A tyrosine on a β-strand was the landmark of this site on the target, a nuclease (the sequence may be one domain of it). Around it lay hydrophobic helical surfaces, a lysine and an aspartate, and the C-terminal tail. The binder was a nanobody. Binding was never measured, and all structures and outcomes here came from computational prediction.

Target sequence: MRESKIERDFCKYATKSGCIAYKFSSPARRGVPDRLIVCPNGVSFFIEFKNETGNLSVMQLREIQKLRDRGQRVYVCDHKGQAETILDLELTGAV

Starting nanobody: QVQLVESGGGLAQAGGSLRLSCAASGRTFSNYSMAWFRQPPGKEREFVAAGNWKDGSTYYADSVKGRFTISRDNAKNTVYLQMNSLKPEDTAVYYCAAGLYSPGKEPVYYQYWGQGTQVTVSS

The predicted pose of the binder on its target:
Amino acid sequence: MRESKIERDFCKYATKSGCIAYKFSSPARRGVPDRLIVCPNGVSFFIEFKNETGNLSVMQLREIQKLRDRGQRVYVCDHKGQAETILDLELTGAV
Amino acid sequence: QVQLVESGGGLAQAGGSLRLSCAASGRTFSNYSMAWFRQPPGKEREFVAAGNWKDGSTYYADSVKGRFTISRDNAKNTVYLQMNSLKPEDTAVYYCAAGLYSPGKEPVYYQYWGQGTQVTVSS
Repeated sequence: MRESKIERDFCKYATKSGCIAYKFSSPARRGVPDRLIVCPNGVSFFIEFKNETGNLSVMQLREIQKLRDRGQRVYVCDHKGQAETILDLELTGAV
Repeated sequence: QVQLVESGGGLAQAGGSLRLSCAASGRTFSNYSMAWFRQPPGKEREFVAAGNWKDGSTYYADSVKGRFTISRDNAKNTVYLQMNSLKPEDTAVYYCAAGLYSPGKEPVYYQYWGQGTQVTVSS
């Protein structure tokens, strides 16, 4: 899938902040989040990027819920400032 | 982790009022946008109201605008839904939800959910 400007800009911000923004995929599972963000001090979380008018598929919604049910933090972001604010809060432990 | 517990539901007459409370646990409550959703009998869960953590702005579904007010008290880690001019159509299970940052109108934006409180409005 085509990487959005919001996703590209976020990945640059995450890298500058000391994190790794892995493109996330699972060969046997559809609908996993776009990125796994791995940060210092054992912080990690998932981000799904969507445009403002786009809808997530049923499979994406179900995979996000499965991850949340297992205690994983999964964020859905549709604009630039949202994702950067989430990262800042994660890095300070304010989540 | 944030845990959410709703209270204040019950039976009301049409034209009456109820105030729902959602108590949040977790020392980072002030960083969350908060929302209320509801699920009417036999229907899908629907958006009711949300408050943006950062700028304090509020958003309402058209069906409740002017009648319902969302508010929050960070000192008490509590969010409220004041429901005035109740209608039988407001009958639903009301859910409190918390999301880090965005007050989107879709459930997927919210990380944490309460178990719900029943509101029943009779004519």

Numbering runs sequentially along each chain, without an antibody scheme. At the start, Leu100 of the binder's CDR3 rested against target Tyr75, Ile86, Leu89 and Val95, while binder Val108 lay against target Leu56, Leu61, Ile64 and Val76. CDR1 met the target's tail. Each variant was compared with the parent sequence, meaning the best design up to that point.

## Position 31

Histidine in place of Asn31, in CDR1, was strongly disfavored by the calculation. The asparagine had leaned on target Leu89 and hydrogen-bonded to the backbone of target Ala94. Histidine kept only the Leu89 contact, and binder Thr28 lost touch with target Val95. The larger ring probably could not reproduce the amide's bonding geometry beside the tail.

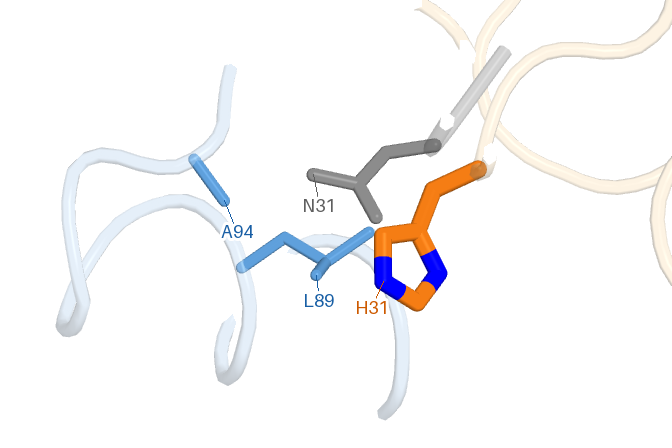
Histidine (orange) in place of Asn31 (gray), with target Leu89 and Ala94 (blue). The close-ups each come from a single predicted structure, whose polar contacts are dashed; the text follows the consensus of the predictions, so the two can differ.

## Position 28

The calculation disfavored lysine in place of Thr28. This CDR1 threonine had nestled against target Ala94 and Val95, whereas lysine found no lasting partner. A short, branched side chain seemed to suit these nonpolar residues better than a long, charged one.

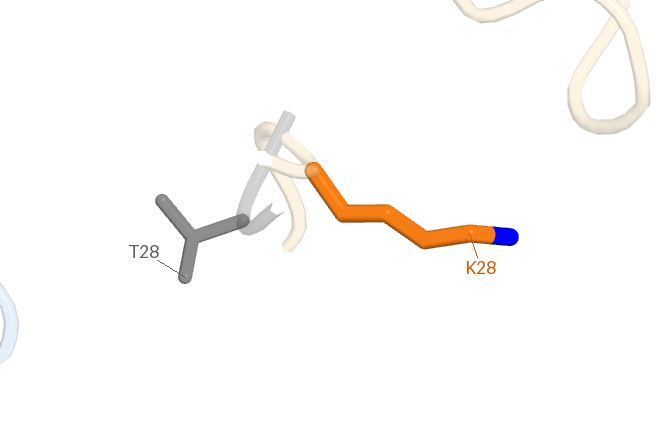
Lysine in place of Thr28, with the old binder superimposed on the new pose and no target residue near enough to draw.

## Positions 101 and 111

A CDR3 variant with lysine in place of Tyr101 and isoleucine in place of Gln111 was heavily disfavored. Tyrosine had covered target Gln82 and Thr85, but lysine reached only Thr85. Isoleucine preserved the glutamine's contact with target Tyr75, while binder Thr28 parted from target Val95. Putting a charge against the helix may have been costly, although neither mutation was tested alone.

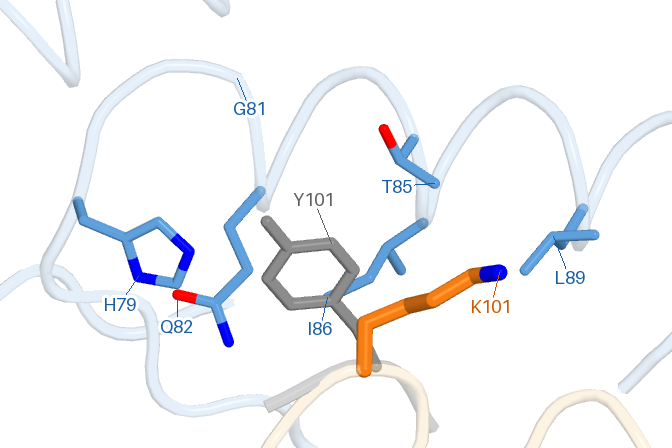
Lysine in place of Tyr101, near target Gln82, Thr85, Ile86 and Leu89.

## Positions 102 and 109

Glycine in place of Ser102, together with methionine in place of Tyr109, was disfavored. Position 102 only grazed target Gln82 in either form. The tyrosine had hydrogen-bonded to target Lys50 and Asp78 and lain against Val76 and Asp78, but methionine merely brushed all three. Binder Tyr101 also lost target Thr85. The missing polar bonds were a plausible cause, as was extra flexibility in CDR3 from the glycine.

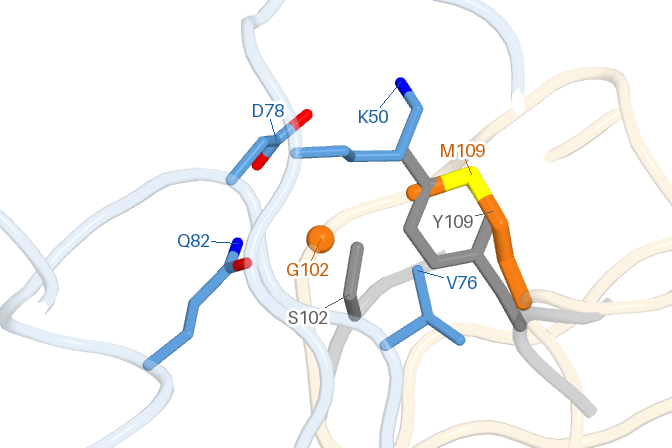
Methionine in place of Tyr109 and glycine in place of Ser102, with target Lys50, Val76, Asp78 and Gln82.

## Positions 101 and 109

Isoleucine in place of Tyr101, with lysine in place of Tyr109, was favored by the calculation, and both entered the parent sequence. Where Tyr101 had met target Gln82 and Thr85, isoleucine settled against Thr85, Ile86 and Leu89, a more hydrophobic stretch of the helix. Lysine kept the contact with target Val76 and replaced the tyrosine's hydrogen bonds with a salt bridge to target Asp78, though it came close to the like charge of target Lys50. The gain could have come from the nonpolar fit, the ion pair or both.

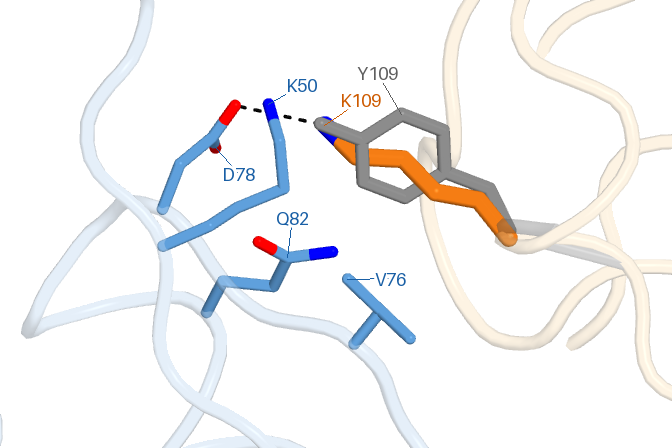
Lysine in place of Tyr109, with target Lys50, Val76, Asp78 and Gln82.

## Positions 27 and 100

The calculation strongly disfavored leucine in place of Arg27 combined with aspartate in place of Leu100. In the parent sequence, Arg27 of CDR1 had hydrogen-bonded to the backbone of target Val95, and Leu100 had occupied the patch formed by target Tyr75, Ile86, Leu89 and Val95. The variant could not be placed reliably, so its contacts were unknown. Burying a carboxylate among nonpolar groups is generally expensive, but this pair alone could not assign the blame.

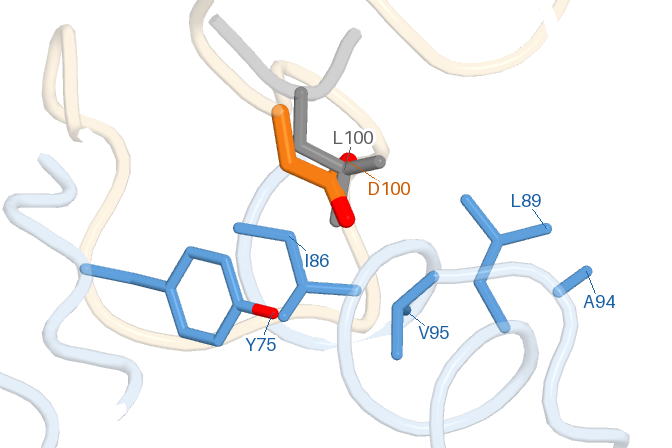
Aspartate in place of Leu100, overlaid on the earlier design's pose, with target Tyr75, Ile86, Leu89 and Val95.

## Position 106

Tyrosine in place of Glu106 was disfavored by a wide margin. The CDR3 glutamate had formed a salt bridge with target Lys50, and the variant yielded no trustworthy arrangement of the complex. A neutral ring cannot replace that ion pair. The glutamate may also have eased the repulsion between target Lys50 and binder Lys109.

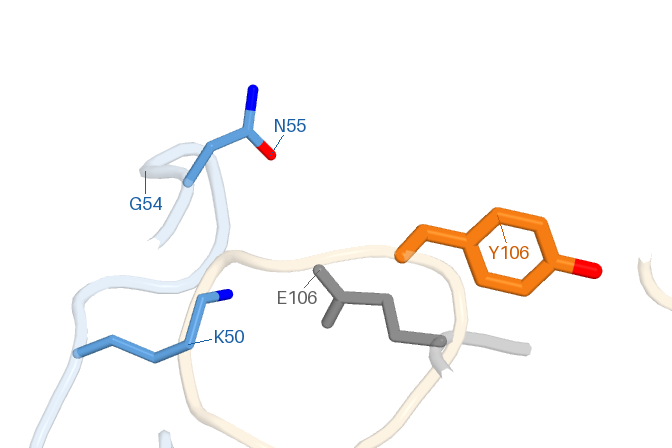
Tyrosine in place of Glu106, overlaid on the earlier design's pose, with target Lys50, Gly54 and Asn55.

## Positions 102 and 110

With valine in place of Ser102 and arginine in place of Tyr110, the design was strongly disfavored. Serine had hardly reached target Gln82, while Tyr110 had made a backbone hydrogen bond to target Arg68. The variant's position on the target was uncertain. Since a backbone bond needs no particular side chain, the old contacts did not explain the loss; either mutation might have reshaped CDR3.

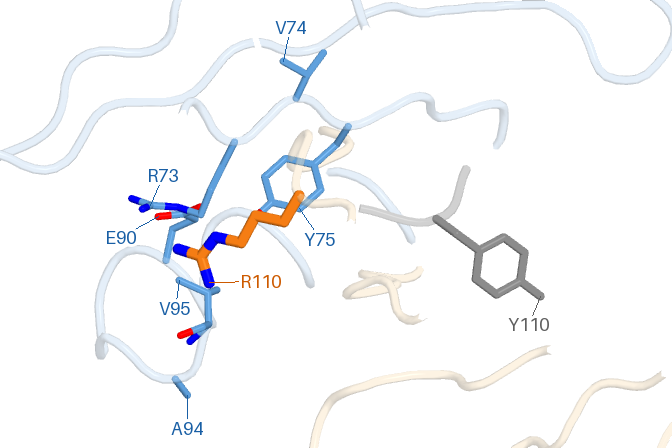
Arginine in place of Tyr110, overlaid on the earlier design's pose, near target Arg73, Tyr75, Glu90 and Val95.

## Positions 31 and 100

Aspartate in place of Asn31, paired with phenylalanine in place of Leu100, was heavily disfavored by the calculation. The binder shifted on the target. Residue 31 gave up target Leu89 and the bond to Ala94, touching Thr85 instead. Phenylalanine retained target Tyr75, Ile86 and Leu89 and added a backbone hydrogen bond to Gln82, but lost Val95. Binder Ile101 also left target Thr85, and binder Lys109 left target Val76. Aspartate's lack of a side-chain hydrogen-bond donor and the ring's bulk could each have contributed.

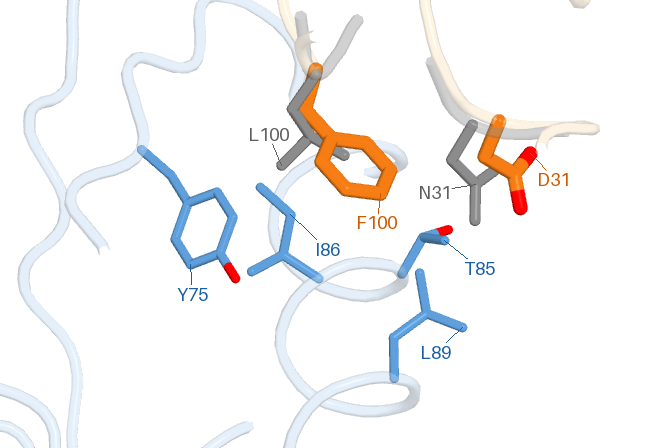
Phenylalanine in place of Leu100 and aspartate in place of Asn31, with the old binder superimposed on the new pose, beside target Tyr75, Thr85, Ile86 and Leu89.

## Position 101

The calculation strongly disfavored serine in place of Ile101. Packing against target Thr85, Ile86 and Leu89 gave way to a hydrogen bond with the backbone of target Val76, and binder Ser102 gained one to target Asp78. Meanwhile, binder Glu106 lost its salt bridge to target Lys50, and binder Lys109 came off Val76. The new polar bonds apparently could not repay the loss of hydrophobic cover and an ion pair.

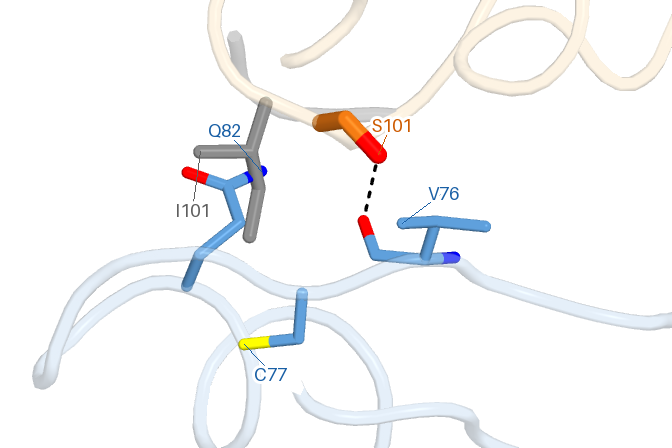
Serine in place of Ile101, with the old binder superimposed on the new pose, beside target Val76, Cys77 and Gln82.

## Position 103

Isoleucine in place of Pro103 was favored and joined the parent sequence. Neither residue made a persistent contact with the target. Nearby, binder Ile101 gained a backbone hydrogen bond to target Gln82, while binder Lys109 lost its packing against target Val76. The benefit was probably indirect: proline restricts the backbone, and replacing it may have let CDR3 settle differently against the helix.

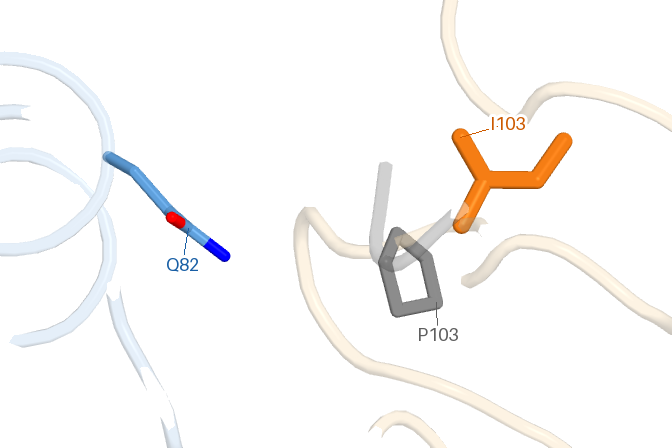
Isoleucine in place of Pro103, with target Gln82.

## Position 111

Tyrosine in place of Gln111 was sharply disfavored by the calculation. Glutamine had rested on target Tyr75, but the new ring lay against target Arg68, Gln72 and Arg73 instead. An aromatic side chain does not necessarily stack on an aromatic neighbor. This one may have been too bulky for the glutamine's place, and its new contacts apparently did not compensate.

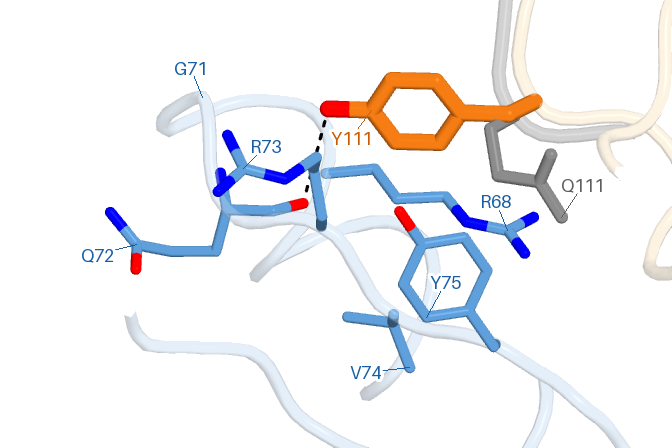
Tyrosine in place of Gln111, near target Arg68, Gln72, Arg73 and Tyr75.

## Position 112

Phenylalanine in place of Tyr112 was neither favored nor disfavored, so the parent sequence stood. At the end of CDR3, tyrosine had skimmed target Arg73 and Val95, and phenylalanine sat more fully against Arg73. The hydroxyl group seemed to matter little at this edge of the interface.

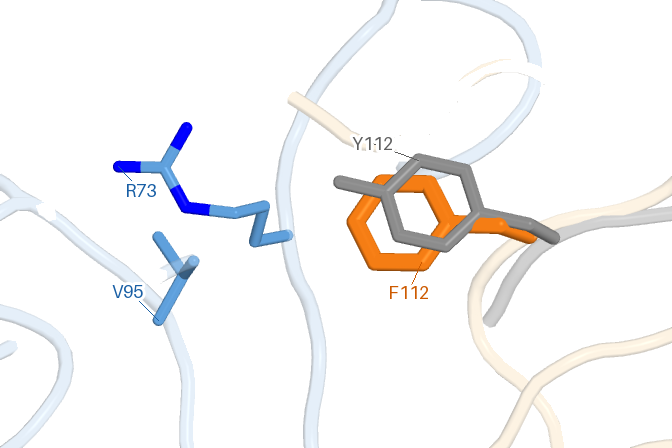
Phenylalanine in place of Tyr112, with target Arg73 and Val95.

## Position 27

The calculation favored leucine in place of Arg27, and the mutation was carried forward. Arginine had lain against target Val95 and hydrogen-bonded to its backbone, whereas leucine only brushed it. Its CDR1 neighbors gained, however: Thr28 met target Ala94 and formed a backbone-to-backbone hydrogen bond with Val95, and binder Asn31 bonded to the Ala94 backbone. Giving up one residue's contacts may have let the whole loop fit the tail better. This result also pointed to aspartate at 100 as the likely problem in the earlier pairing.

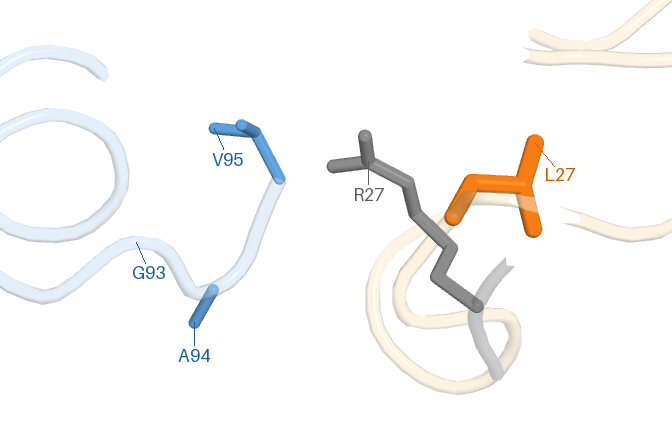
Leucine in place of Arg27, with target Gly93, Ala94 and Val95.

## Position 26

Tyrosine in place of Gly26 left the calculation essentially indifferent and was not kept. Glycine had made glancing contact with target Val95, and tyrosine held no steady contact at all. This edge of CDR1 apparently had room for a ring but offered it no partner.

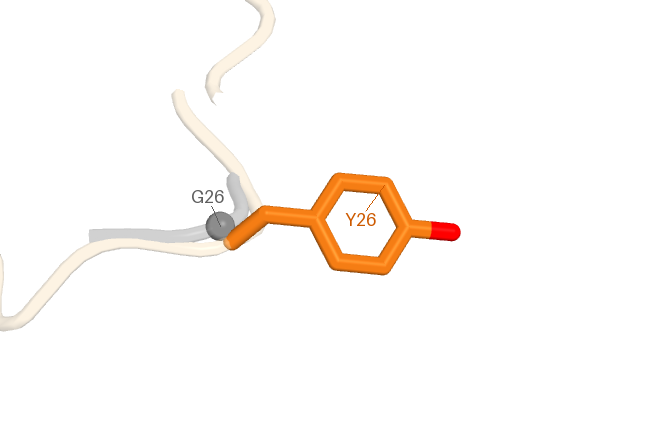
Tyrosine in place of Gly26, with no target residue near enough to draw.

## Positions 26 and 102

A variant carrying isoleucine in place of Gly26 and lysine in place of Ser102 was strongly disfavored. Isoleucine lost the glycine's faint touch on target Val95. Lysine pressed against target Gln82, which serine had only grazed, and hydrogen-bonded to the backbone of target Val76. However, binder Thr28 lost its backbone bond with Val95, and binder Lys109 lost its salt bridge to target Asp78. The added charge may have displaced Lys109, or the isoleucine may have strained CDR1.

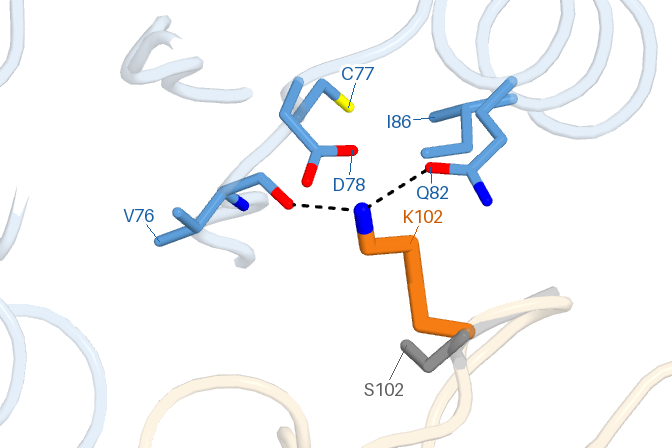
Lysine in place of Ser102, near target Val76, Asp78, Gln82 and Ile86.

## Position 100

Tyrosine in place of Leu100 was heavily disfavored by the calculation. The ring kept target Tyr75, Ile86 and Val95 but exchanged Leu89 for Ala94, also hydrogen-bonding to that residue's backbone. Binder Trp53, in CDR2, gained contact with target Thr85, yet binder Asn31 lost target Leu89 and binder Ile101 stopped packing against target Gln82. The larger side chain seemed to crowd its neighbors, a reading that also fitted the earlier phenylalanine variant.

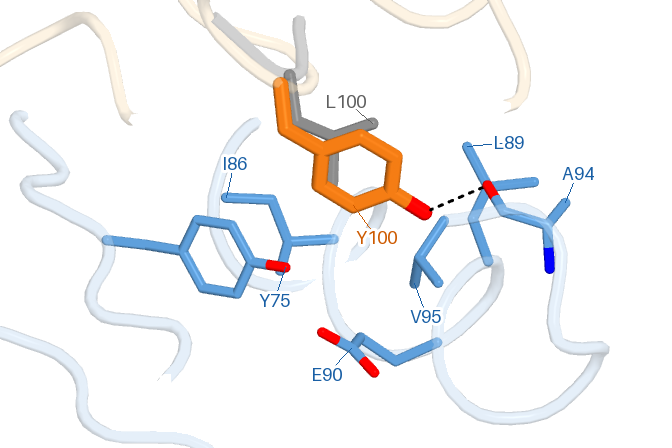
Tyrosine in place of Leu100, near target Tyr75, Ile86, Leu89, Ala94 and Val95.

## Positions 100 and 111

Aspartate in place of Leu100, with arginine in place of Gln111, was disfavored by a large margin. Both original residues had touched target Tyr75, and leucine had also covered target Ile86, Leu89 and Val95. No dependable model of the complex emerged. A charge in the hydrophobic patch was again a likely cause, although the arginine's share could not be separated.

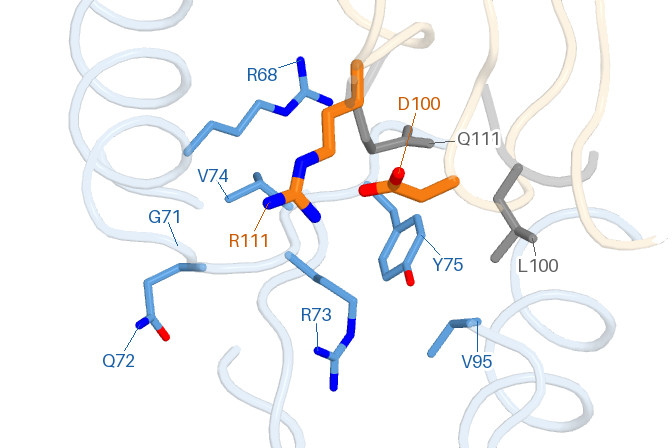
Aspartate in place of Leu100 and arginine in place of Gln111, near target Arg68, Arg73, Tyr75 and Val95.

## The resulting design

The best design carried leucine in place of Arg27, isoleucine in place of Tyr101, isoleucine in place of Pro103 and lysine in place of Tyr109. The calculation strongly favored it over the starting nanobody and predicted its interface with confidence.

Final nanobody: QVQLVESGGGLAQAGGSLRLSCAASGLTFSNYSMAWFRQPPGKEREFVAAGNWKDGSTYYADSVKGRFTISRDNAKNTVYLQMNSLKPEDTAVYYCAAGLISIGKEPVKYQYWGQGTQVTVSS

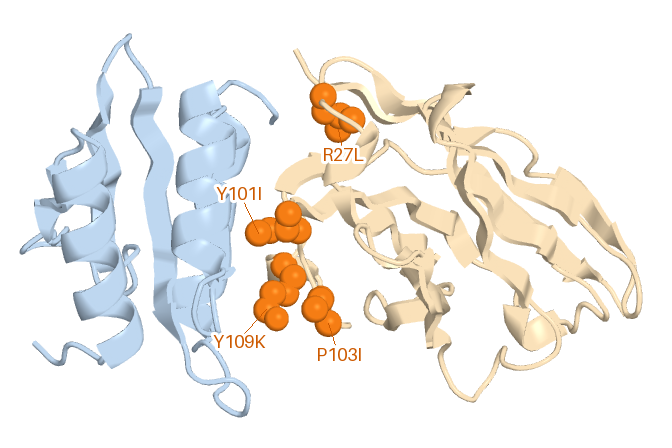
The whole final complex, with the target in pale blue, the binder in pale orange and the side chains that differ from the start as orange spheres.

## What this target wanted from a binder

The predictions favored medium-sized aliphatic side chains at the center: binder Leu100 against target Tyr75, Ile86, Leu89 and Val95, and binder Ile101 along the adjoining helix. Binder Val108, never varied, covered a second hydrophobic patch and, like Tyr110, made a backbone hydrogen bond to target Arg68. Complementary charges lay alongside, with binder Glu106 facing target Lys50 and binder Lys109 facing target Asp78, though that lysine was introduced only together with Ile101. Binder Gln111 rested on target Tyr75.

At the target's tail, the predictions preferred compact polar residues in CDR1, Thr28 and Asn31, while binder Tyr32 lay against target Val95. Binder Leu27 and Ile103 appeared to help through loop shape, since they made little or no contact themselves.

The binder changes to avoid, judged by single mutations, were tyrosine at 100, 106 or 111, serine at 101, lysine at 28 and histidine at 31. Paired mutations also cast doubt on charge at 100 or 101 and on replacing Ser102 or Tyr110. New contacts were often disfavored when they came at the expense of the central packing, the salt bridges or the hydrogen bonds to the tail.